# Antibody Fv variants against a DUF5678 domain-containing protein

The target is a DUF5678 domain-containing protein from Gemmataceae.

Target sequence: MSAPDPSGPATATAAPPDPTPADADALFASAFWFDTHATAELIEPYRGMHVAILGEQIIDADSDKESLFRRLDAQDALPPYRVLIRYVPTEEEAWSGLW

Starting Fv, numbered sequentially along each chain: VH: QVQLQESGPGLVKPSETLSLTCTVSGGSISSGGYGWGWIRQPPGKGLEWIGSISRSGRTSYNPSLKSRVTISVDTSKNQFSLKMNSMTAADTAVYYCARSGDDGGESGFYLFEIYFAYWGQGTLVTVSS VL: QSALTQPPSVSGAPGQRVAISCTGSSANIGVVNTVHWYQQLPRTAPKLLIYGNTSRASGVPDRFSGSQSGTSASLVITGLQPEDEADYFCQSYDIRQWALVFGTGTKVTVL

The predicted pose of the binder on its target:
């Protein structure tokens, strides 16, 4: 257990690591999972919301995108390039195509 | 209301380093979660994103340019800057600074939805002997 | 491969409808990323028109609309006006290049 030394030389706060091909593969896999496994039962609680998807799970959702992203940013353990965001249309929007 | 203005030399010799500064007025770099970007456009051609920086100094770079680009921020002057090494004729372009609606968050979640709502007027940089 | 392709030009008379396509790949449209659109008047900086595939930026008239289907996106201008004569660019993020990418640009001419 130790705290980092905040007084070190002008070492900037580290940028997130560069994204990798594996990060892209993870995003595609989540998209494929969601698109093929998003049955009416799975998506019905999320209609009109933005969902955050990691792996094969919806990990959070909100109708207000800024609130969703604020909560995601607060979770230190989340991988920075592997959380997929999707909007789930309302039944009216899906029927009309206006979304 | 927010206004961005590029400044720096209009002529750079081959192999030399370009330095540009964007001065922000009508708003503050230190407020909000906005991204501050550099985009270039060769005359008569399309746009290329160079990179972006957050108010805390977190950077994101176009991988094709990353090895020779540094973007920095000075919140006390309300400015952010571009440094590009090893300039060649292919780097001749109008250089724009711009503010995105989001800085990509601390963890990069917004990275895939970044767009630029405010742009500077642009400055032409010619790379010539 | 990863470029966003647009027709070089489209034209229409005042009052007509024009559509501008933006064709990409799964790495940049329709799977992970949304498409944004800019108008660039001669000798000026780009101006945001549409973000998130369909949302109009502040002050943009409702005759501008955006849509996305598959790995393509479209900007539609209805009721074409002389002041719409400009270059139009689409933009997204490409997860194979890991970079913001812009379309090749479309010149709209009002006849």
């Amino acid at each position: 257990m130790s705290a980092p030394d905040p007084s070190g030389p002008a070492t900037a706060t580290a940028a997130p690591p560069d994204p990798t091909p594996a990060d892209a593969d993870a995003l595609f896999a989540s998209a494929f999972w969601f698109d093929t496994h998003a049955t009416a039962e799975l998506i019905e609680p999320y209609r009109g919301m933005h969902v955050a998807i990691l792996g094969e799970q919806i990990i959070d959702a909100d109708s207000d995108k800024e609130s969703l992203f604020r909560r995601l940013d607060a979770q230190d353990a989340l991988p920075p390039y592997r959380v997929l965001i999707r909007y789930v249309p309302t039944e009216e929007e899906a029927w009309s195509g206006l979304w | 209301q927010v206004q961005l203005q590029e400044s720096g030399p209009g002529l750079v010799k081959p192999s030399e380093t370009l330095s540009l500064t964007c001065t922000v007025s009508g708003g503050s770099i230190s407020s909000g979660g906005y991204g501050w970007g550099w985009i270039r456009q060769p005359p008569g051609k399309g746009l290329e994103w160079i990179g972006s920086i957050s108010r805390s100094g977190r950077t994101s770079y176009n991988p094709s340019l990353k090895s020779r680009v540094t973007i920095s921020v000075d919140t006390s002057k309300n400015q952010f800057s571009l440094k590009m090494n090893s300039m060649t004729a292919a780097d001749t372009a109008v250089y724009y600074c711009a503010r995105s609606g989001d800085d990509g968050g601390e963890s990069g979640f917004y990275l895939f939805e970044i767009y630029f709502a405010y742009w500077g007027q642009g400055t032409l940089v010619t790379v010539s002997s | 491969q990863s470029a966003l392709t647009q027709p070089p030009s489209v034209s229409g008379a005042p009052g007509q409808r024009v559509a501008i396509s933006c064709t990409g790949s799964s790495a940049n449209i329709g799977v992970v990323n949304t498409v944004h659109w800019y108008q660039q008047l001669p000798r000026t900086a780009p101006k945001l028109l549409i973000y998130g595939n369909t949302s109009r930026a502040s002050g943009v008239p409702d005759r501008f609309s955006g849509s996305q289907s598959g790995t393509s996106a479209s900007l539609v201008i209805t009721g074409l006006q002389p002041e719409d004569e400009a270059d139009y660019f689409c933009q997204s993020y490409d997860i194979r290049q890991w970079a913001l990418v812009f379309g090749t640009g479309t010149k709209v001419t009002v006849l």

Nothing here has been measured: all structures and effects on binding are a model's predictions.

1. The first candidate changes VL isoleucine 95 to valine, in CDR-L3. The modelled interaction is about as strong as before. Isoleucine lies against target Ala24, Leu27 and Phe28, whereas the shorter valine, in a shifted pose, reaches only Phe28. The starting design is kept.

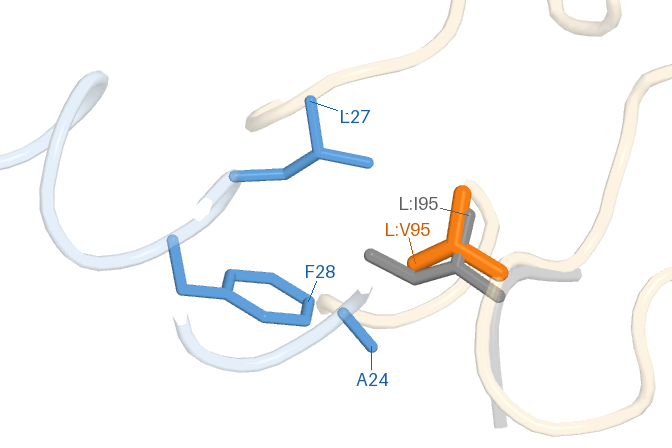
VL isoleucine 95 to valine beside target Ala24, Leu27 and Phe28, with the old side chain gray, the new one orange and target residues blue. Throughout, dashed lines are the polar contacts of just the one model drawn; the text follows the consensus of the predictions, so the two can differ.

2. Changing VH phenylalanine 112 to isoleucine, in CDR-H3, makes little difference to the modelled interaction. The ring rests on target Leu27, while isoleucine finds no stable partner and the pose moves. That contact appears dispensable, but phenylalanine stays.

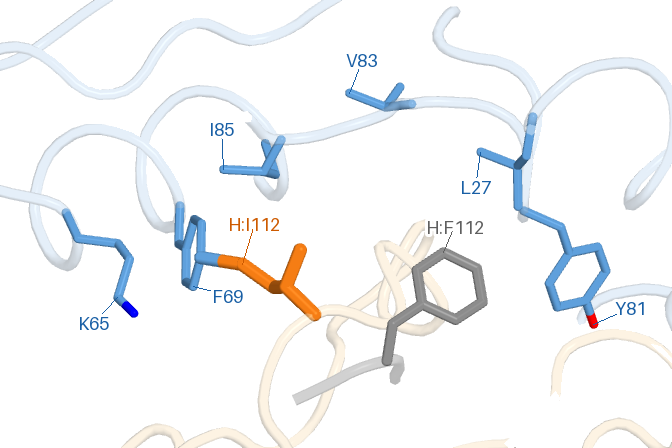
VH phenylalanine 112 to isoleucine, with target Leu27, Lys65, Phe69, Tyr81, Val83 and Ile85.

3. VH glycine 108 to isoleucine, also in CDR-H3, strengthens the modelled interaction. Glycine only grazes target Pro80; isoleucine, with the pose adjusted, packs against both Pro80 and Tyr81. The gain probably comes from covering these rings with a nonpolar side chain where there was none. This becomes the best design so far.

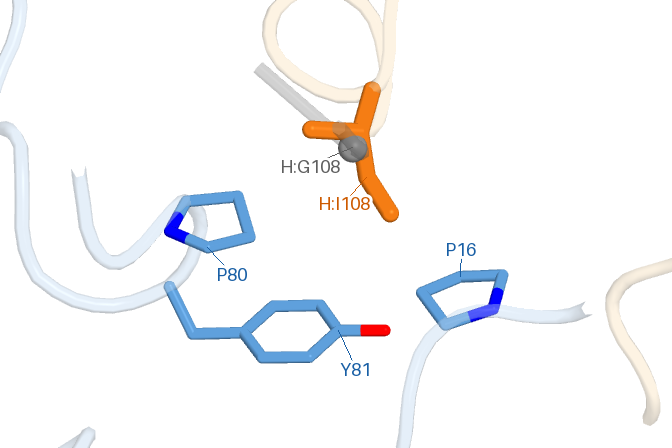
VH glycine 108 to isoleucine, with target Pro16, Pro80 and Tyr81.

4. VL isoleucine 95 to valine is tried again, now alongside VH Ile108. The modelled interaction holds level. Valine again gives up target Ala24 and Leu27 while keeping Phe28, so the longer side chain seems unnecessary. The change is not adopted.

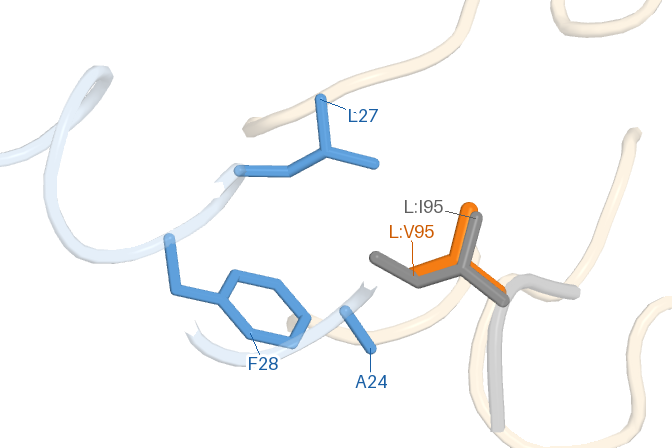
VL isoleucine 95 to valine, with target Ala24, Leu27 and Phe28.

5. This candidate combines VH serine 54 to asparagine, VH aspartate 102 to glutamate and VL asparagine 33 to aspartate. Modelled strength hardly moves. Neither VH position engages the target steadily, before or after. In CDR-L1, Asp33 forms a salt bridge to target Arg86 that the neutral asparagine lacked. VL Ala27 and Gly30 also gain contacts, but VL Val31 leaves target Phe28 and VH Phe112 leaves Leu27, perhaps cancelling the benefit. None of the changes is kept.

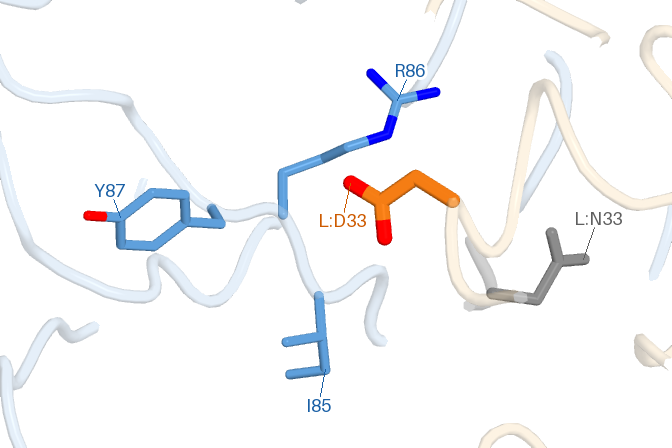
VL asparagine 33 to aspartate near target Ile85, Arg86 and Tyr87, with the old binder laid onto the new pose.

6. On its own, VL asparagine 33 to aspartate leaves the modelled interaction much as it was. The pose shifts, and aspartate merely brushes target Arg86 and Tyr87. VL Gly30 gains a backbone hydrogen bond to Arg86, and VL Ala27 replaces Val31 against target Phe28. A nearby opposite charge evidently does not guarantee a salt bridge, and the candidate is set aside.

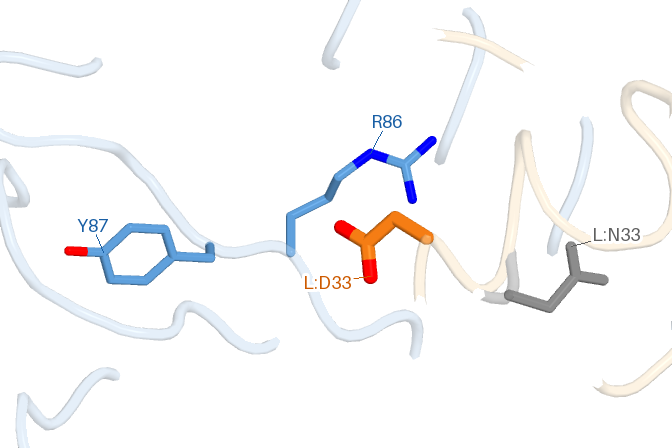
VL asparagine 33 to aspartate, with target Arg86 and Tyr87.

7. With VH phenylalanine 109 changed to histidine, in CDR-H3, the modelled interaction is essentially unchanged. Phenylalanine contacts target Phe69, Leu72, Asp73 and Val83. The smaller, more polar ring keeps Leu72 and Asp73 and adds Leu78, while VH Asp102 takes over from VH Glu113 in pairing with target Lys65. These exchanges may balance out. Phenylalanine remains.

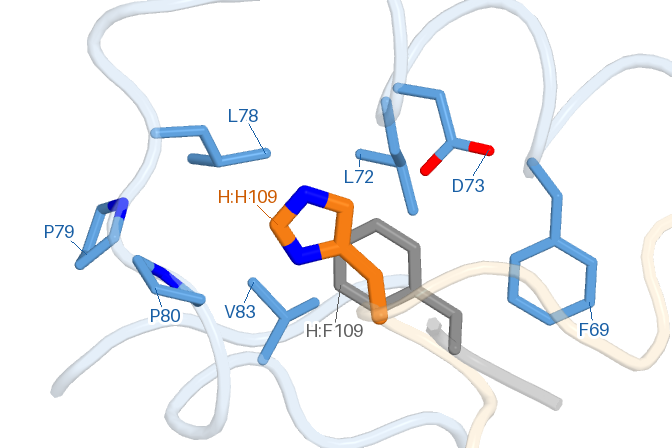
VH phenylalanine 109 to histidine, with target Phe69, Leu72, Asp73, Leu78, Pro79, Pro80 and Val83.

8. Next come VH arginine 58 to lysine, VL serine 26 to glycine and VL arginine 96 to tyrosine. The modelled interaction gets weaker. VH position 58 has no lasting contact either way, and VL position 26 still only skims target Phe28. In CDR-L3, Tyr96 keeps arginine's contact with Phe28 and adds packing on target Ala24 and a hydrogen bond to Asp25. The contacts do not explain the decline, and all three changes are dropped.

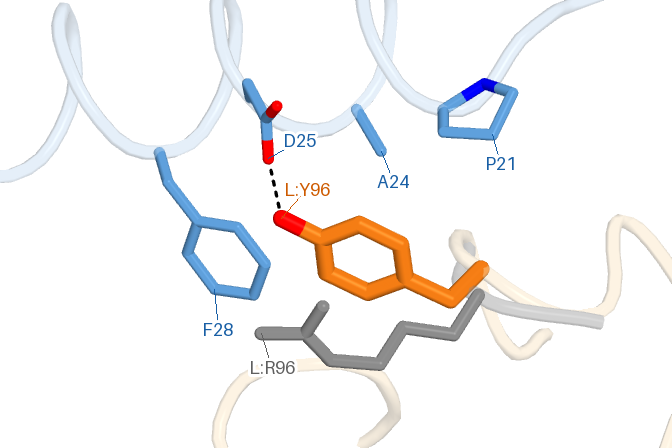
VL arginine 96 to tyrosine, with target Pro21, Ala24, Asp25 and Phe28.

9. VL alanine 27 to serine, in CDR-L1, has no clear effect on the modelled interaction. Both small side chains sit at the fringe of target Phe28, and the added hydroxyl finds no partner on the target. Alanine is retained.

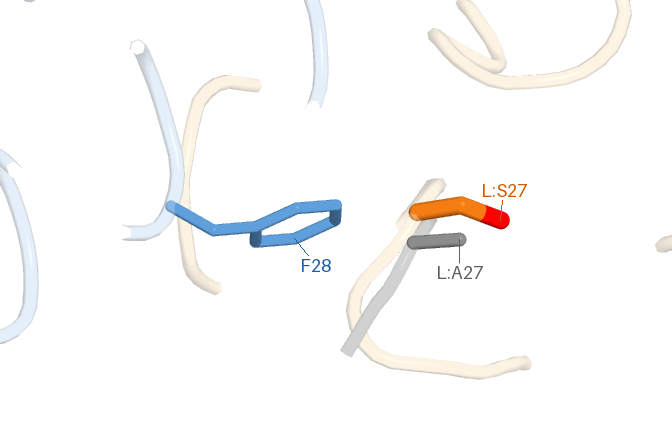
VL alanine 27 to serine, with target Phe28.

10. VH serine 107 to arginine, VH phenylalanine 109 to asparagine and VL serine 26 to valine are made together. The modelled interaction is neither clearly stronger nor weaker. In a shifted pose, Arg107 keeps a hydrogen bond to target Asp73, now through backbone, and adds bonds to the backbone of Gln75 and Leu78. Asn109 leaves phenylalanine's largely nonpolar patch for a backbone hydrogen bond with target Pro80 and contact with Tyr81, which VH Ile108 loses. Val26 settles against target Phe28. New contacts seem to offset lost packing, and the best design so far stands.

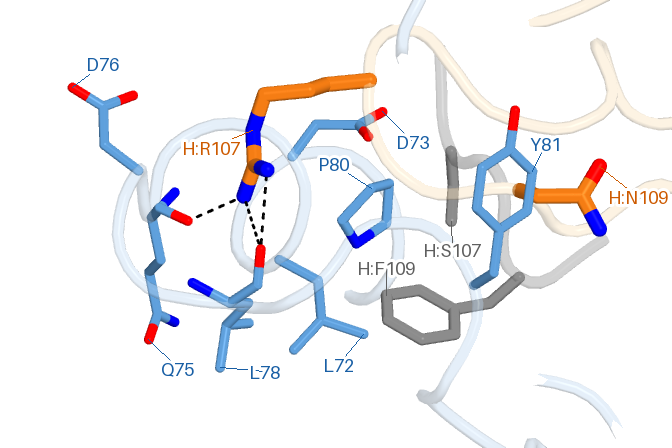
VH serine 107 to arginine and phenylalanine 109 to asparagine near target Leu72, Asp73, Gln75, Asp76, Leu78, Pro80 and Tyr81, with the old binder laid onto the new pose.

11. This candidate carries VH serine 56 to threonine, VH phenylalanine 109 to threonine and VL valine 31 to glutamate. The modelled interaction becomes much weaker. VH position 56 stays without a steady contact, and Thr109 retains only target Val83. In CDR-L1, Val31 had packed on target Phe28 and made a backbone hydrogen bond to Arg86; glutamate loses both and brings its negative charge near Asp35. Since VH position 109 has tolerated other replacements, glutamate is a plausible cause, though it is not tested alone. The candidate is discarded.

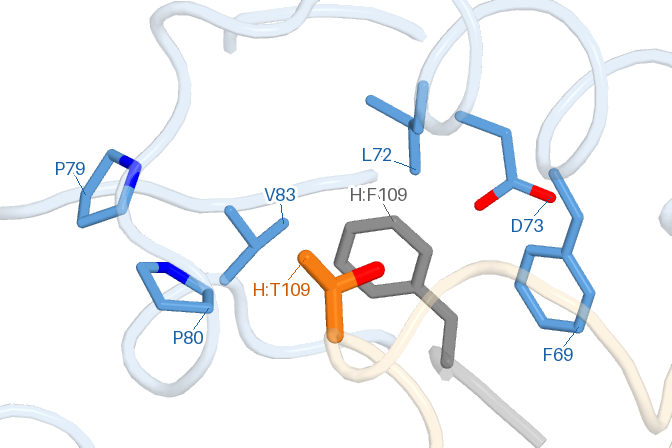
VH phenylalanine 109 to threonine, with target Phe69, Leu72, Asp73, Pro79, Pro80 and Val83.

12. After VL serine 26 to isoleucine, in CDR-L1, the modelled interaction stays about the same. A glancing contact with target Phe28 becomes real packing, but other VL residues already cover that ring, so more may add little. Serine stays.

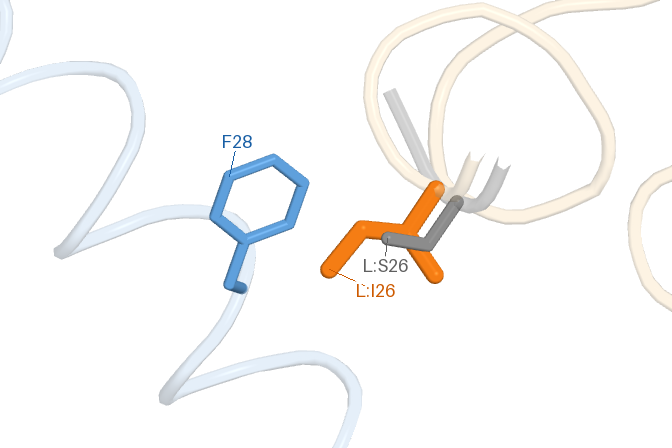
VL serine 26 to isoleucine, with target Phe28.

13. Together, VH tyrosine 110 to isoleucine, VH glutamate 113 to proline and VL threonine 54 to tryptophan weaken the modelled interaction. Ile110 keeps tyrosine's contact with target Phe69 and adds Leu72 and Asp73, while Trp54 in CDR-L2 newly reaches target Leu98 and Trp99. However, Pro113 loses the salt bridge to target Lys65 and the pose shifts, with VH Ile108 leaving Tyr81 and VH Phe109 leaving Phe69 and Val83. Proline's constrained backbone may distort CDR-H3, but the effects cannot be separated. None is carried forward.

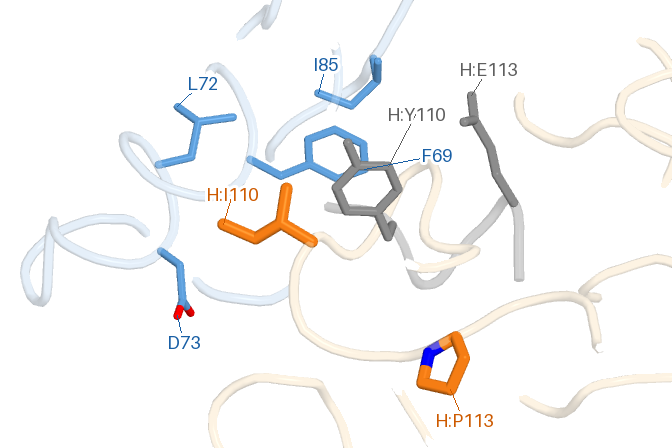
VH tyrosine 110 to isoleucine and glutamate 113 to proline near target Phe69, Leu72, Asp73 and Ile85, with the old binder laid onto the new pose.

14. VH glutamate 113 to leucine is combined with VL asparagine 33 to aspartate and VL isoleucine 95 to valine. The modelled interaction gets stronger. Leu113 gives up the salt bridge to target Lys65 and lightly touches Phe69 and Ile85. In the shifted pose, Asp33 packs and forms a salt bridge with target Arg86, and Val95 holds Leu27 and Phe28 but releases Ala24. VL Ala27, Gly30 and Val31 gain contacts with target Phe28, Arg86 and Leu27, respectively. Neither VL change helped alone and leucine is untested alone, so the credit belongs to the combination, now the best design so far.

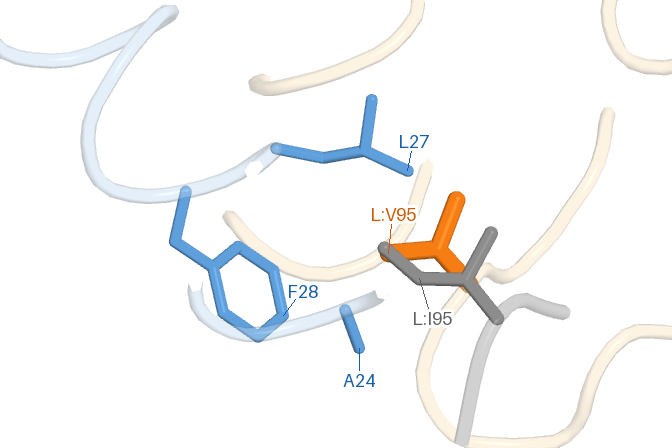
VL isoleucine 95 to valine, with target Ala24, Leu27 and Phe28.

15. Repeating VH phenylalanine 112 to isoleucine on this background leaves the modelled interaction about level. Packing on target Leu27 gives way to faint contact with Leu84 and Ile85, again suggesting that the ring is not essential. The change is not kept.

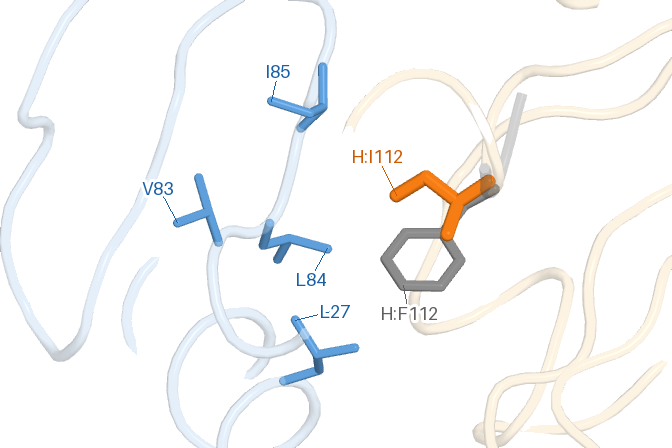
VH phenylalanine 112 to isoleucine, with target Leu27, Val83, Leu84 and Ile85.

The best design overall is candidate 14, which carries VH Ile108 and Leu113 with VL Asp33 and Val95. Its interface is confidently modelled, and it is predicted to bind more strongly than the starting Fv.

Final sequence: VH: QVQLQESGPGLVKPSETLSLTCTVSGGSISSGGYGWGWIRQPPGKGLEWIGSISRSGRTSYNPSLKSRVTISVDTSKNQFSLKMNSMTAADTAVYYCARSGDDGGESIFYLFLIYFAYWGQGTLVTVSS VL: QSALTQPPSVSGAPGQRVAISCTGSSANIGVVDTVHWYQQLPRTAPKLLIYGNTSRASGVPDRFSGSQSGTSASLVITGLQPEDEADYFCQSYDVRQWALVFGTGTKVTVL

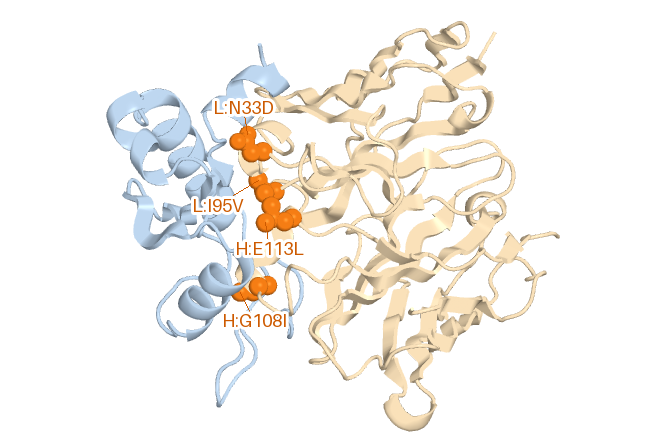
The final complex, with the target pale blue, the binder pale orange and side chains that differ from the start as orange spheres.

Against this target, the predictions favor nonpolar coverage with a few well-placed polar contacts. In CDR-H3, the clearest preference is for a hydrophobic side chain at VH 108, over target Pro80 and Tyr81. VH Phe109 and Tyr110 cover the patch around target Phe69, and VH Ser107 hydrogen-bonds to Asp73, although position 109 also accepts histidine and position 112 isoleucine.

Target Leu27 and Phe28 suit aliphatic residues at VL 31 and 95, with VL Trp98 spanning target Pro19 to Tyr81. Target Arg86 takes backbone hydrogen bonds from VL Gly30 and Val31 and pairs with VL Asp33, which is favored in company with VH Leu113 and VL Val95. VH Lys66 pairs with target Asp18, while the salt bridge to target Lys65 appears expendable.

The predictions argue against an acid at VL 31 near target Asp35 and against proline at VH 113, though both warnings come from combined changes. Extra bulk at VL 26, beside the already covered target Phe28, brings no predicted gain.